# Fitting a minibinder to CheX

How can a binder cover greasy side chains while also satisfying the charged groups beside them? That is the problem posed by this largely helical site on the bacterial chemotaxis protein CheX, where leucines and aromatic rings lie among acids and bases.

Target sequence: MLDTIDYSVKHFFKHILRSKLETTNSLDNAEYYGASICLGDNVKELSCYLIFKKESLQALASRLLGDDAKMSEDDYCDLCKEVANQIIGYAKRLLADAYDDYTISVPEYLGKVKDFKLGFTHEFFYKLEENTFCVGIIEKKK

Starting 82-residue minibinder: MSRRLYREFDDDEKQLIGLLLFALRYYVKNKGFEPRSDEAKNALKNFLENKLGFDLSEEELNRFVSEVVREYEEEVRRRRRR

This is the structural model for those sequences.
Amino acid sequence: MLDTIDYSVKHFFKHILRSKLETTNSLDNAEYYGASICLGDNVKELSCYLIFKKESLQALASRLLGDDAKMSEDDYCDLCKEVANQIIGYAKRLLADAYDDYTISVPEYLGKVKDFKLGFTHEFFYKLEENTFCVGIIEKKK
Amino acid sequence: MSRRLYREFDDDEKQLIGLLLFALRYYVKNKGFEPRSDEAKNALKNFLENKLGFDLSEEELNRFVSEVVREYEEEVRRRRRR
Repeated sequence: MLDTIDYSVKHFFKHILRSKLETTNSLDNAEYYGASICLGDNVKELSCYLIFKKESLQALASRLLGDDAKMSEDDYCDLCKEVANQIIGYAKRLLADAYDDYTISVPEYLGKVKDFKLGFTHEFFYKLEENTFCVGIIEKKK
Repeated sequence: MSRRLYREFDDDEKQLIGLLLFALRYYVKNKGFEPRSDEAKNALKNFLENKLGFDLSEEELNRFVSEVVREYEEEVRRRRRR
């Protein structure tokens, strides 16, 4: 599941959005916003946290809507949830076959994420046009 | 075997529809566009062609736009019944 999530992030940003995406090892010291979504099978559940630097969300909004786009908090909420749904939803479809047991939750908006130490078991760090974001994962056995 | 001339959207196309739906919500809420207006249609076509750089035929663009508007209107109807 983990490698498929990383692949889906790269597919979304590089192939769908045709943006420049890089991997990195850490996040900038900044304010972060995020959404969570769960992906599970019969054995385990992944709580997936997509955590974006505000400037990363602004860059994404500019890419999608134009450089003069003005985004309210509700618009950022919609954007965070949509990105979570796209990335984890595509990962689920890649994992699925004819007898699919994978489940996915509805995304939840987290708002501002100040304390970044949520006890992630796995972390993927990325940079979108100079601005960092993270996919943090808490794995729980069933 | 039972398929007609109409085909379903693939996984990549479904991702684009989700992004277009986000954009349409934004335009309606923040710019006051009517969902079926030429303004909304042109904004969505510009998104696909100029922001994302997809080289699509006019028929393909219209297919995406039609589906996104349909989904938006269904979403609005569901909210009114809440």

All structures and binding outcomes here come from computer prediction, not experiment. Each variant is built from the running best and compared with it. Residues belong to the binder unless assigned to CheX.

## 1. Positions 19 and 29

Do aspartate in place of Leu19 and phenylalanine in place of Lys29 make the binder bind better? No, predicted binding is far worse, and no reliable pose emerges. Leu19 rests against CheX Phe12, while Lys29 pairs with CheX Asp74 and Asp75. Burying a charge or losing those salt bridges could each be responsible.

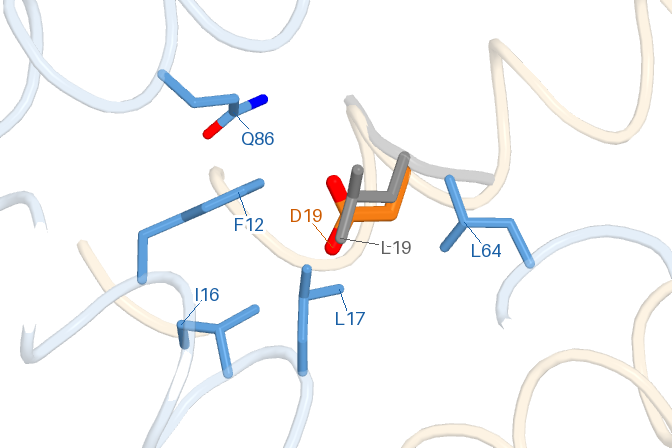
Aspartate (new, orange) replacing Leu19 (old, gray), overlaid on the earlier pose near CheX Phe12, Leu17 and Leu64 (target, blue). Only one of the repeated predictions is pictured each time, with dashes for its possible hydrogen bonds; a bond that most other predictions lack is treated as absent in the text.

## 2. Position 27

Does phenylalanine in place of Tyr27 give better affinity than the running best has? No, predicted affinity is about equal. Either ring lies against CheX Leu65, so the hydroxyl seems dispensable.

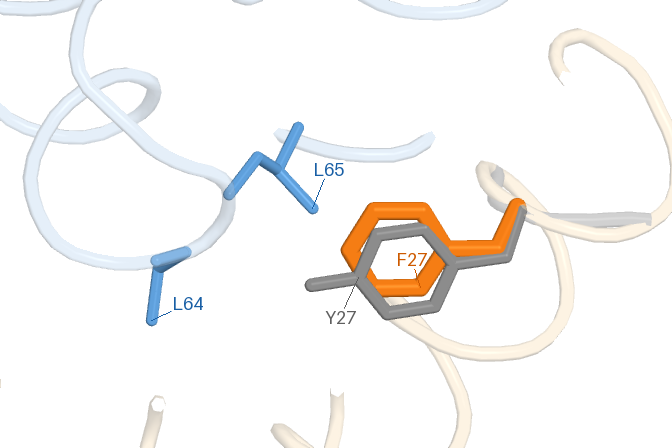
Phenylalanine replacing Tyr27, near CheX Leu64 and Leu65.

## 3. Position 52

What happens to binding with glutamate in place of Leu52? It is expected to stay level. Leucine touches CheX Leu17 and glutamate finds no lasting partner, suggesting that this contact contributes little here.

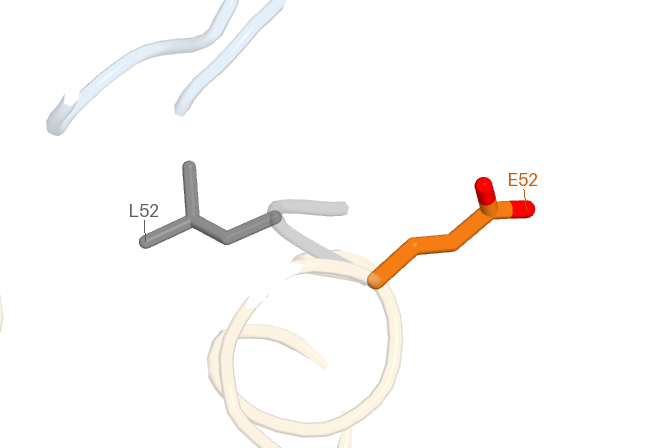
Glutamate replacing Leu52, with the old binder overlaid on the new pose and no CheX residue close enough to draw.

## 4. Positions 47, 52 and 53

Do tyrosine in place of Phe47, glutamine in place of Leu52 and glutamate in place of Gly53 help? No, modelled binding stays about the same. Tyr47 still meets CheX Leu64. Gln52 loses contact and Glu53 gives up a backbone hydrogen bond to CheX Arg18, at no evident net cost.

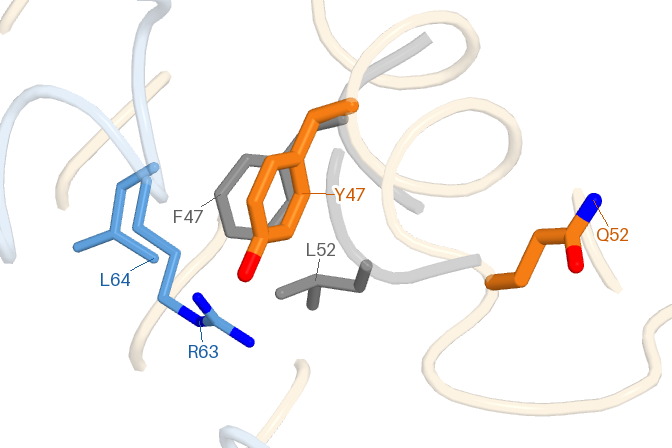
Glutamine replacing Leu52 and tyrosine replacing Phe47, near CheX Arg63 and Leu64, with the old binder overlaid on the new pose.

## 5. Positions 15 and 51

Do methionine in place of Gln15 and arginine in place of Lys51 raise affinity? Yes, predicted affinity is better, making this the running best. Met15 trades hydrogen bonds with CheX His11 and Gln86 for broader packing that now includes CheX Phe12. Arg51 lies along CheX Arg63 and Leu64, where lysine offers a backbone hydrogen bond. Either swap may help by covering more nonpolar surface.

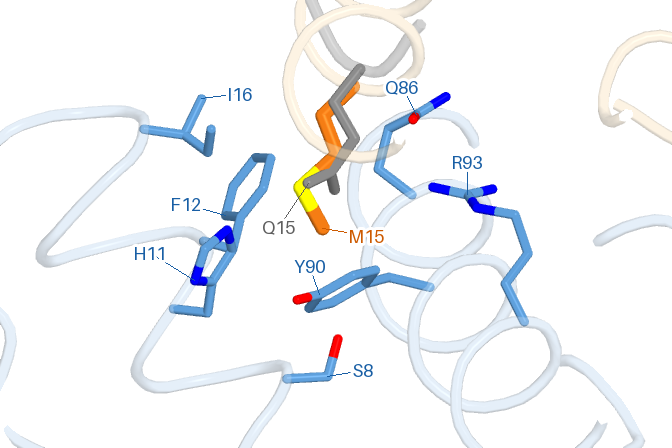
Methionine replacing Gln15, among CheX His11, Phe12, Ile16, Gln86 and Tyr90.

## 6. Positions 12, 51 and 54

What happens with methionine in place of both Asp12 and Arg51, and asparagine in place of Phe54? Predicted binding deteriorates sharply. Met12 cannot keep aspartate's hydrogen bonds to CheX His11 and His15, Met51 only grazes the target, and Asn54 leaves CheX Arg18. The damage may be shared among all three.

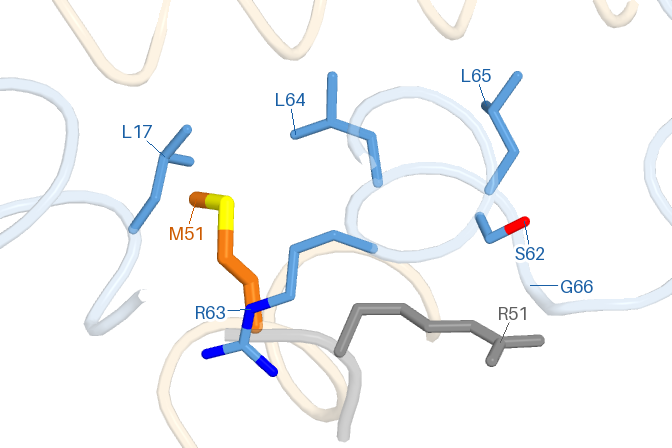
Methionine replacing Arg51, near CheX Leu17, Arg63 and Leu64.

## 7. Positions 26 and 30

Do alanine in place of Tyr26 and histidine in place of Asn30 improve binding? No, the variant is predicted to bind worse. His30 preserves the hydrogen bond to CheX Asp75. Ala26 still touches CheX Leu65 but cannot reach CheX Met71, Asp75 or the Lys70 backbone, making the missing tyrosine the likelier cause.

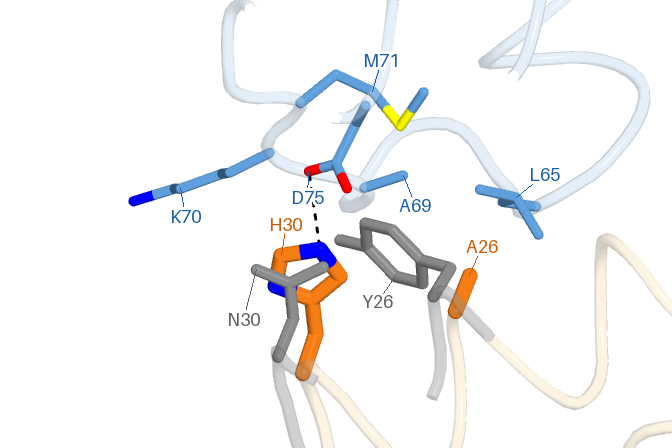
Alanine replacing Tyr26 and histidine replacing Asn30, near CheX Leu65, Lys70, Met71 and Asp75.

## 8. Positions 18, 54 and 82

Do arginine in place of Gly18, tyrosine in place of Phe54 and glutamine in place of Arg82 give better affinity? Yes, computed affinity rises, and all three are carried forward. Arg18 reaches CheX Gln86 and Glu82, forming a salt bridge with the latter. Tyr54 stays against CheX Arg18 and adds hydrogen bonds to the backbone of CheX His15 and Ile16. Position 82 has no stable contact either way, so the other two probably matter more.

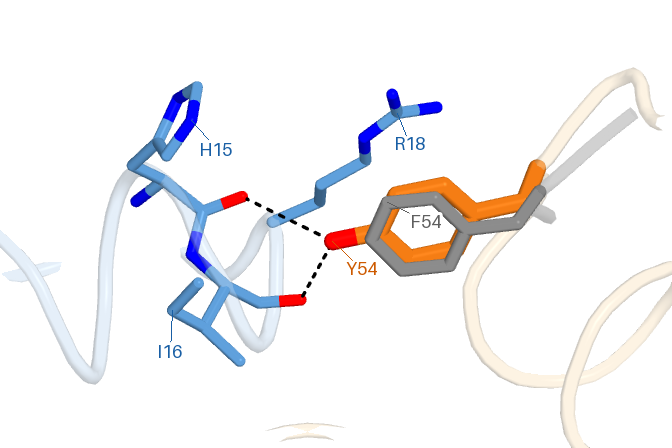
Tyrosine replacing Phe54, beside CheX His15, Ile16 and Arg18.

## 9. Positions 22, 47 and 54

What follows from leucine in place of Phe22, tyrosine in place of Phe47 and phenylalanine in place of Tyr54? Binding is expected to deteriorate. Leu22 keeps CheX Asp78 and Leu79 but loses CheX Leu65, and Phe54 lacks the hydroxyl for those backbone bonds. Tyr47, tolerated earlier and still touching CheX Leu64, seems the least likely culprit.

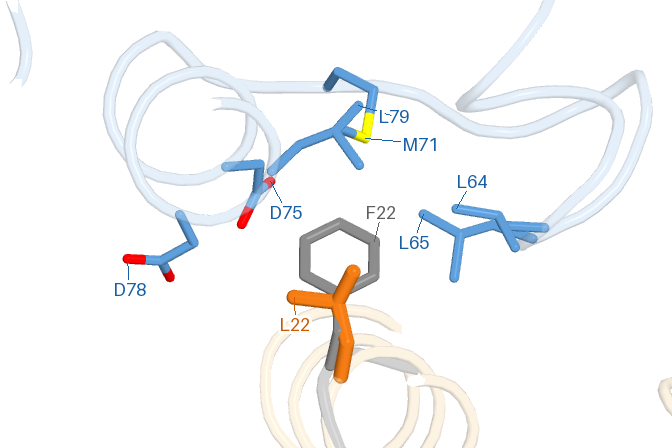
Leucine replacing Phe22, near CheX Leu65, Asp78 and Leu79.

## 10. Positions 16 and 27

Do valine in place of Leu16 and leucine in place of Tyr27 strengthen binding? No, predicted binding stays about the same. Val16 only brushes CheX Ile16, and Leu27 slips off CheX Leu65. Either these contacts are minor or Arg51's new hydrogen bonds to the CheX backbone compensate.

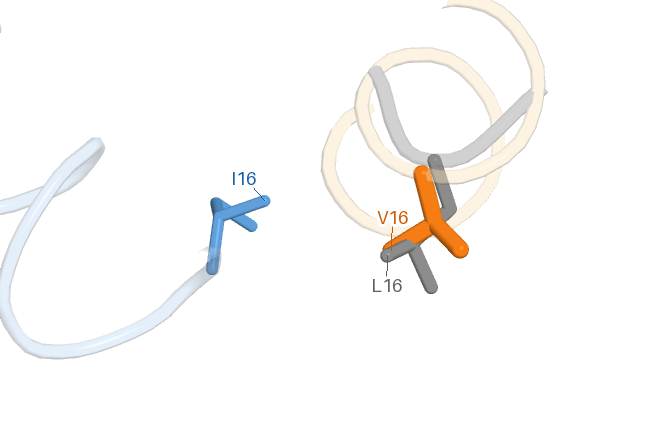
Valine replacing Leu16, beside CheX Ile16.

## 11. Position 47

Does isoleucine in place of Phe47 improve affinity? Yes, modelled affinity is better, and this becomes the running best. Both side chains meet CheX Leu64, so that contact alone explains little. Leu19 now reaches that leucine too, and Arg25 gains salt bridges with CheX Asp78 and Glu82. Perhaps the smaller side chain lets the neighboring helix settle more snugly.

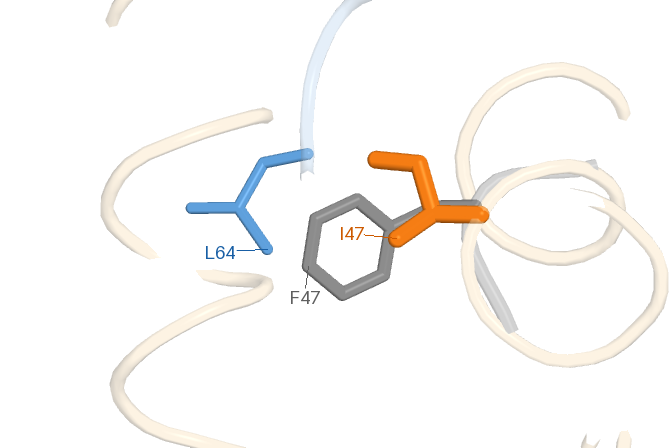
Isoleucine replacing Phe47, beside CheX Leu64.

## 12. Positions 18, 27 and 52

What happens with glutamine in place of Arg18, phenylalanine in place of Tyr27 and arginine in place of Leu52? Predicted binding falls steeply. Neutral Gln18 loses the salt bridge to CheX Glu82, while Phe27 keeps its contact. Arg52 abandons CheX Leu17, Arg63 and Leu64 and sits near the like-charged CheX Arg18. Since glutamate and glutamine are tolerated at 52 earlier, the charge changes at 18 and 52 are plausible causes.

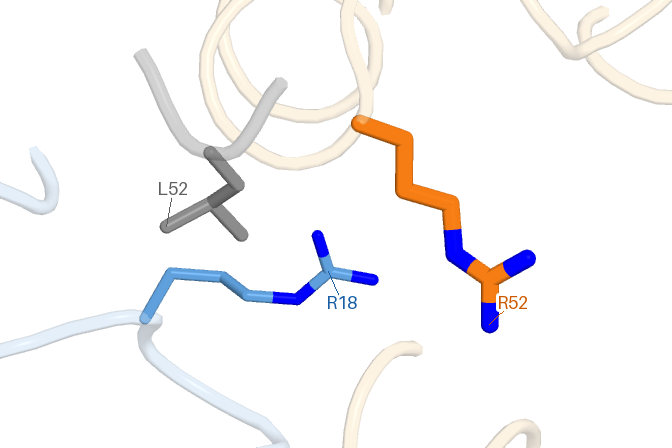
Arginine replacing Leu52, near CheX Arg18, with the old binder overlaid on the new pose.

## 13. Positions 27, 29 and 31

Do phenylalanine in place of Tyr27 and arginine in place of both Lys29 and Lys31 help? No, computed binding stays about the same. Arg29 keeps the salt bridge to CheX Asp75 and exchanges a hydrogen bond to CheX Ser72 for a bridge to CheX Asp78, so either base seems suitable. Phe27 stays on CheX Leu65, and Arg31 hardly reaches the target.

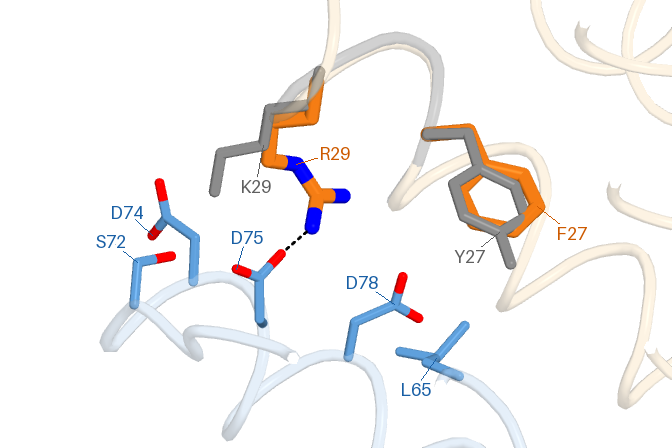
Arginine replacing Lys29 and phenylalanine replacing Tyr27, near CheX Leu65, Ser72, Asp75 and Asp78.

## 14. Position 23

Does serine in place of Ala23 give better affinity? No, predicted affinity is about equal. Alanine just skims CheX Leu65, whereas serine hydrogen-bonds to the backbone of CheX Leu64. The new bond may merely repay the cost of taking a hydroxyl out of water.

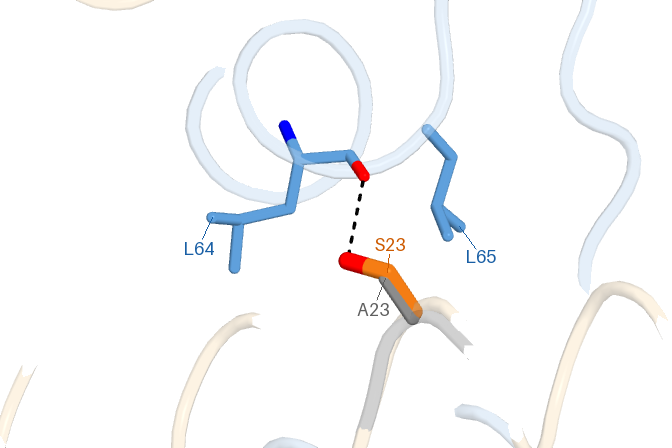
Serine replacing Ala23, near CheX Leu64 and Leu65.

## 15. Position 19

What happens with threonine in place of Leu19? Binding is expected to stay level. Threonine loses CheX Phe12 and Leu17, keeps CheX Leu64 and hydrogen-bonds to CheX Gln86. A neutral polar group with a partner apparently fits here, which need not hold for charged aspartate.

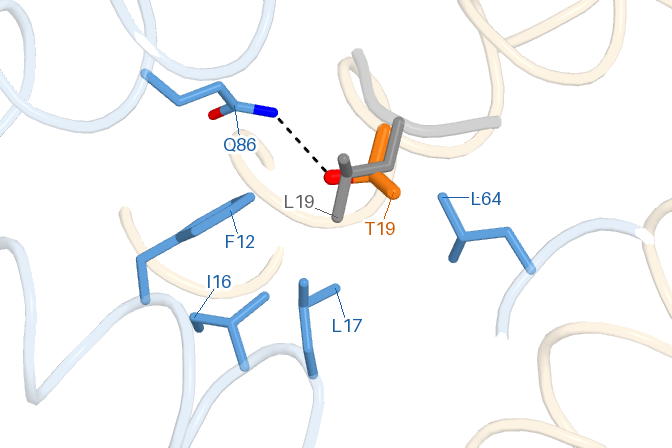
Threonine replacing Leu19, among CheX Phe12, Leu17, Leu64 and Gln86.

## 16. Positions 18 and 27

Do proline in place of Arg18 and methionine in place of Tyr27 make the binder bind better? No, predicted binding is worse. Pro18 touches CheX Glu82 and Gln86 but forms no salt bridge and may strain its helix. Met27 loses CheX Leu65, as leucine does earlier without net harm, so suspicion falls mainly on proline.

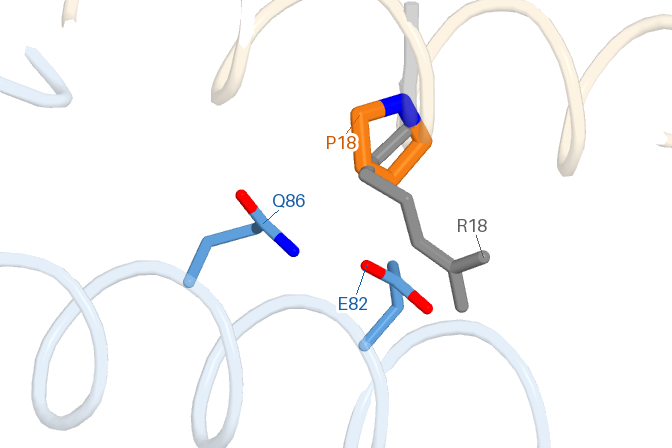
Proline replacing Arg18, beside CheX Glu82 and Gln86.

## What CheX wants from a binder

The best design is variant 11, which carries Met15, Arg18, Ile47, Arg51, Tyr54 and Gln82. It has a confidently modelled interface and is predicted to bind far better than the start.

Its sequence: MSRRLYREFDDDEKMLIRLLLFALRYYVKNKGFEPRSDEAKNALKNILENRLGYDLSEEELNRFVSEVVREYEEEVRRRRRQ

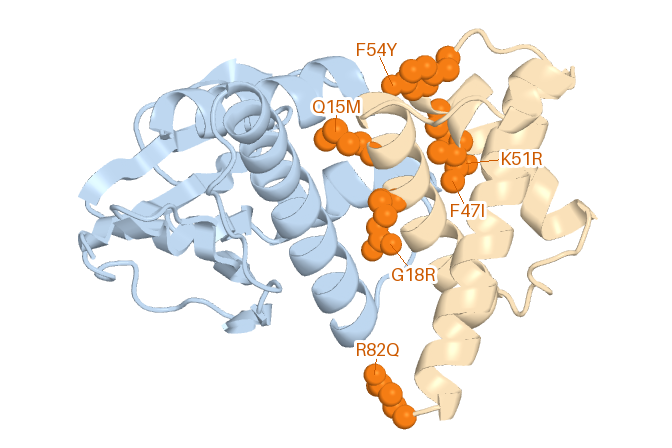
The final complex, with CheX pale blue, the binder pale orange and side chains that differ from the start as orange spheres.

The predictions favor a largely nonpolar center: methionine at 15 against CheX Phe12, Ile16 and Tyr90, leucine or threonine at 19, and aromatic rings at 22 and 26 over the patch around CheX Met71 and Leu79. Isoleucine at 47, beside CheX Leu64, is the only gain traced to a single swap.

Around that center, they favor bases at 18, 25 and 29 facing CheX Glu82, Asp78 and Asp75, arginine at 51, and hydrogen bonds from Asp12 and Tyr54. Positions 16, 23 and 27 look more forgiving.

Judging from combined swaps, the predictions argue against an acid at 19, arginine at 52, smaller side chains at 22, 26 or 54, and removing the positive charge at 18 or 29.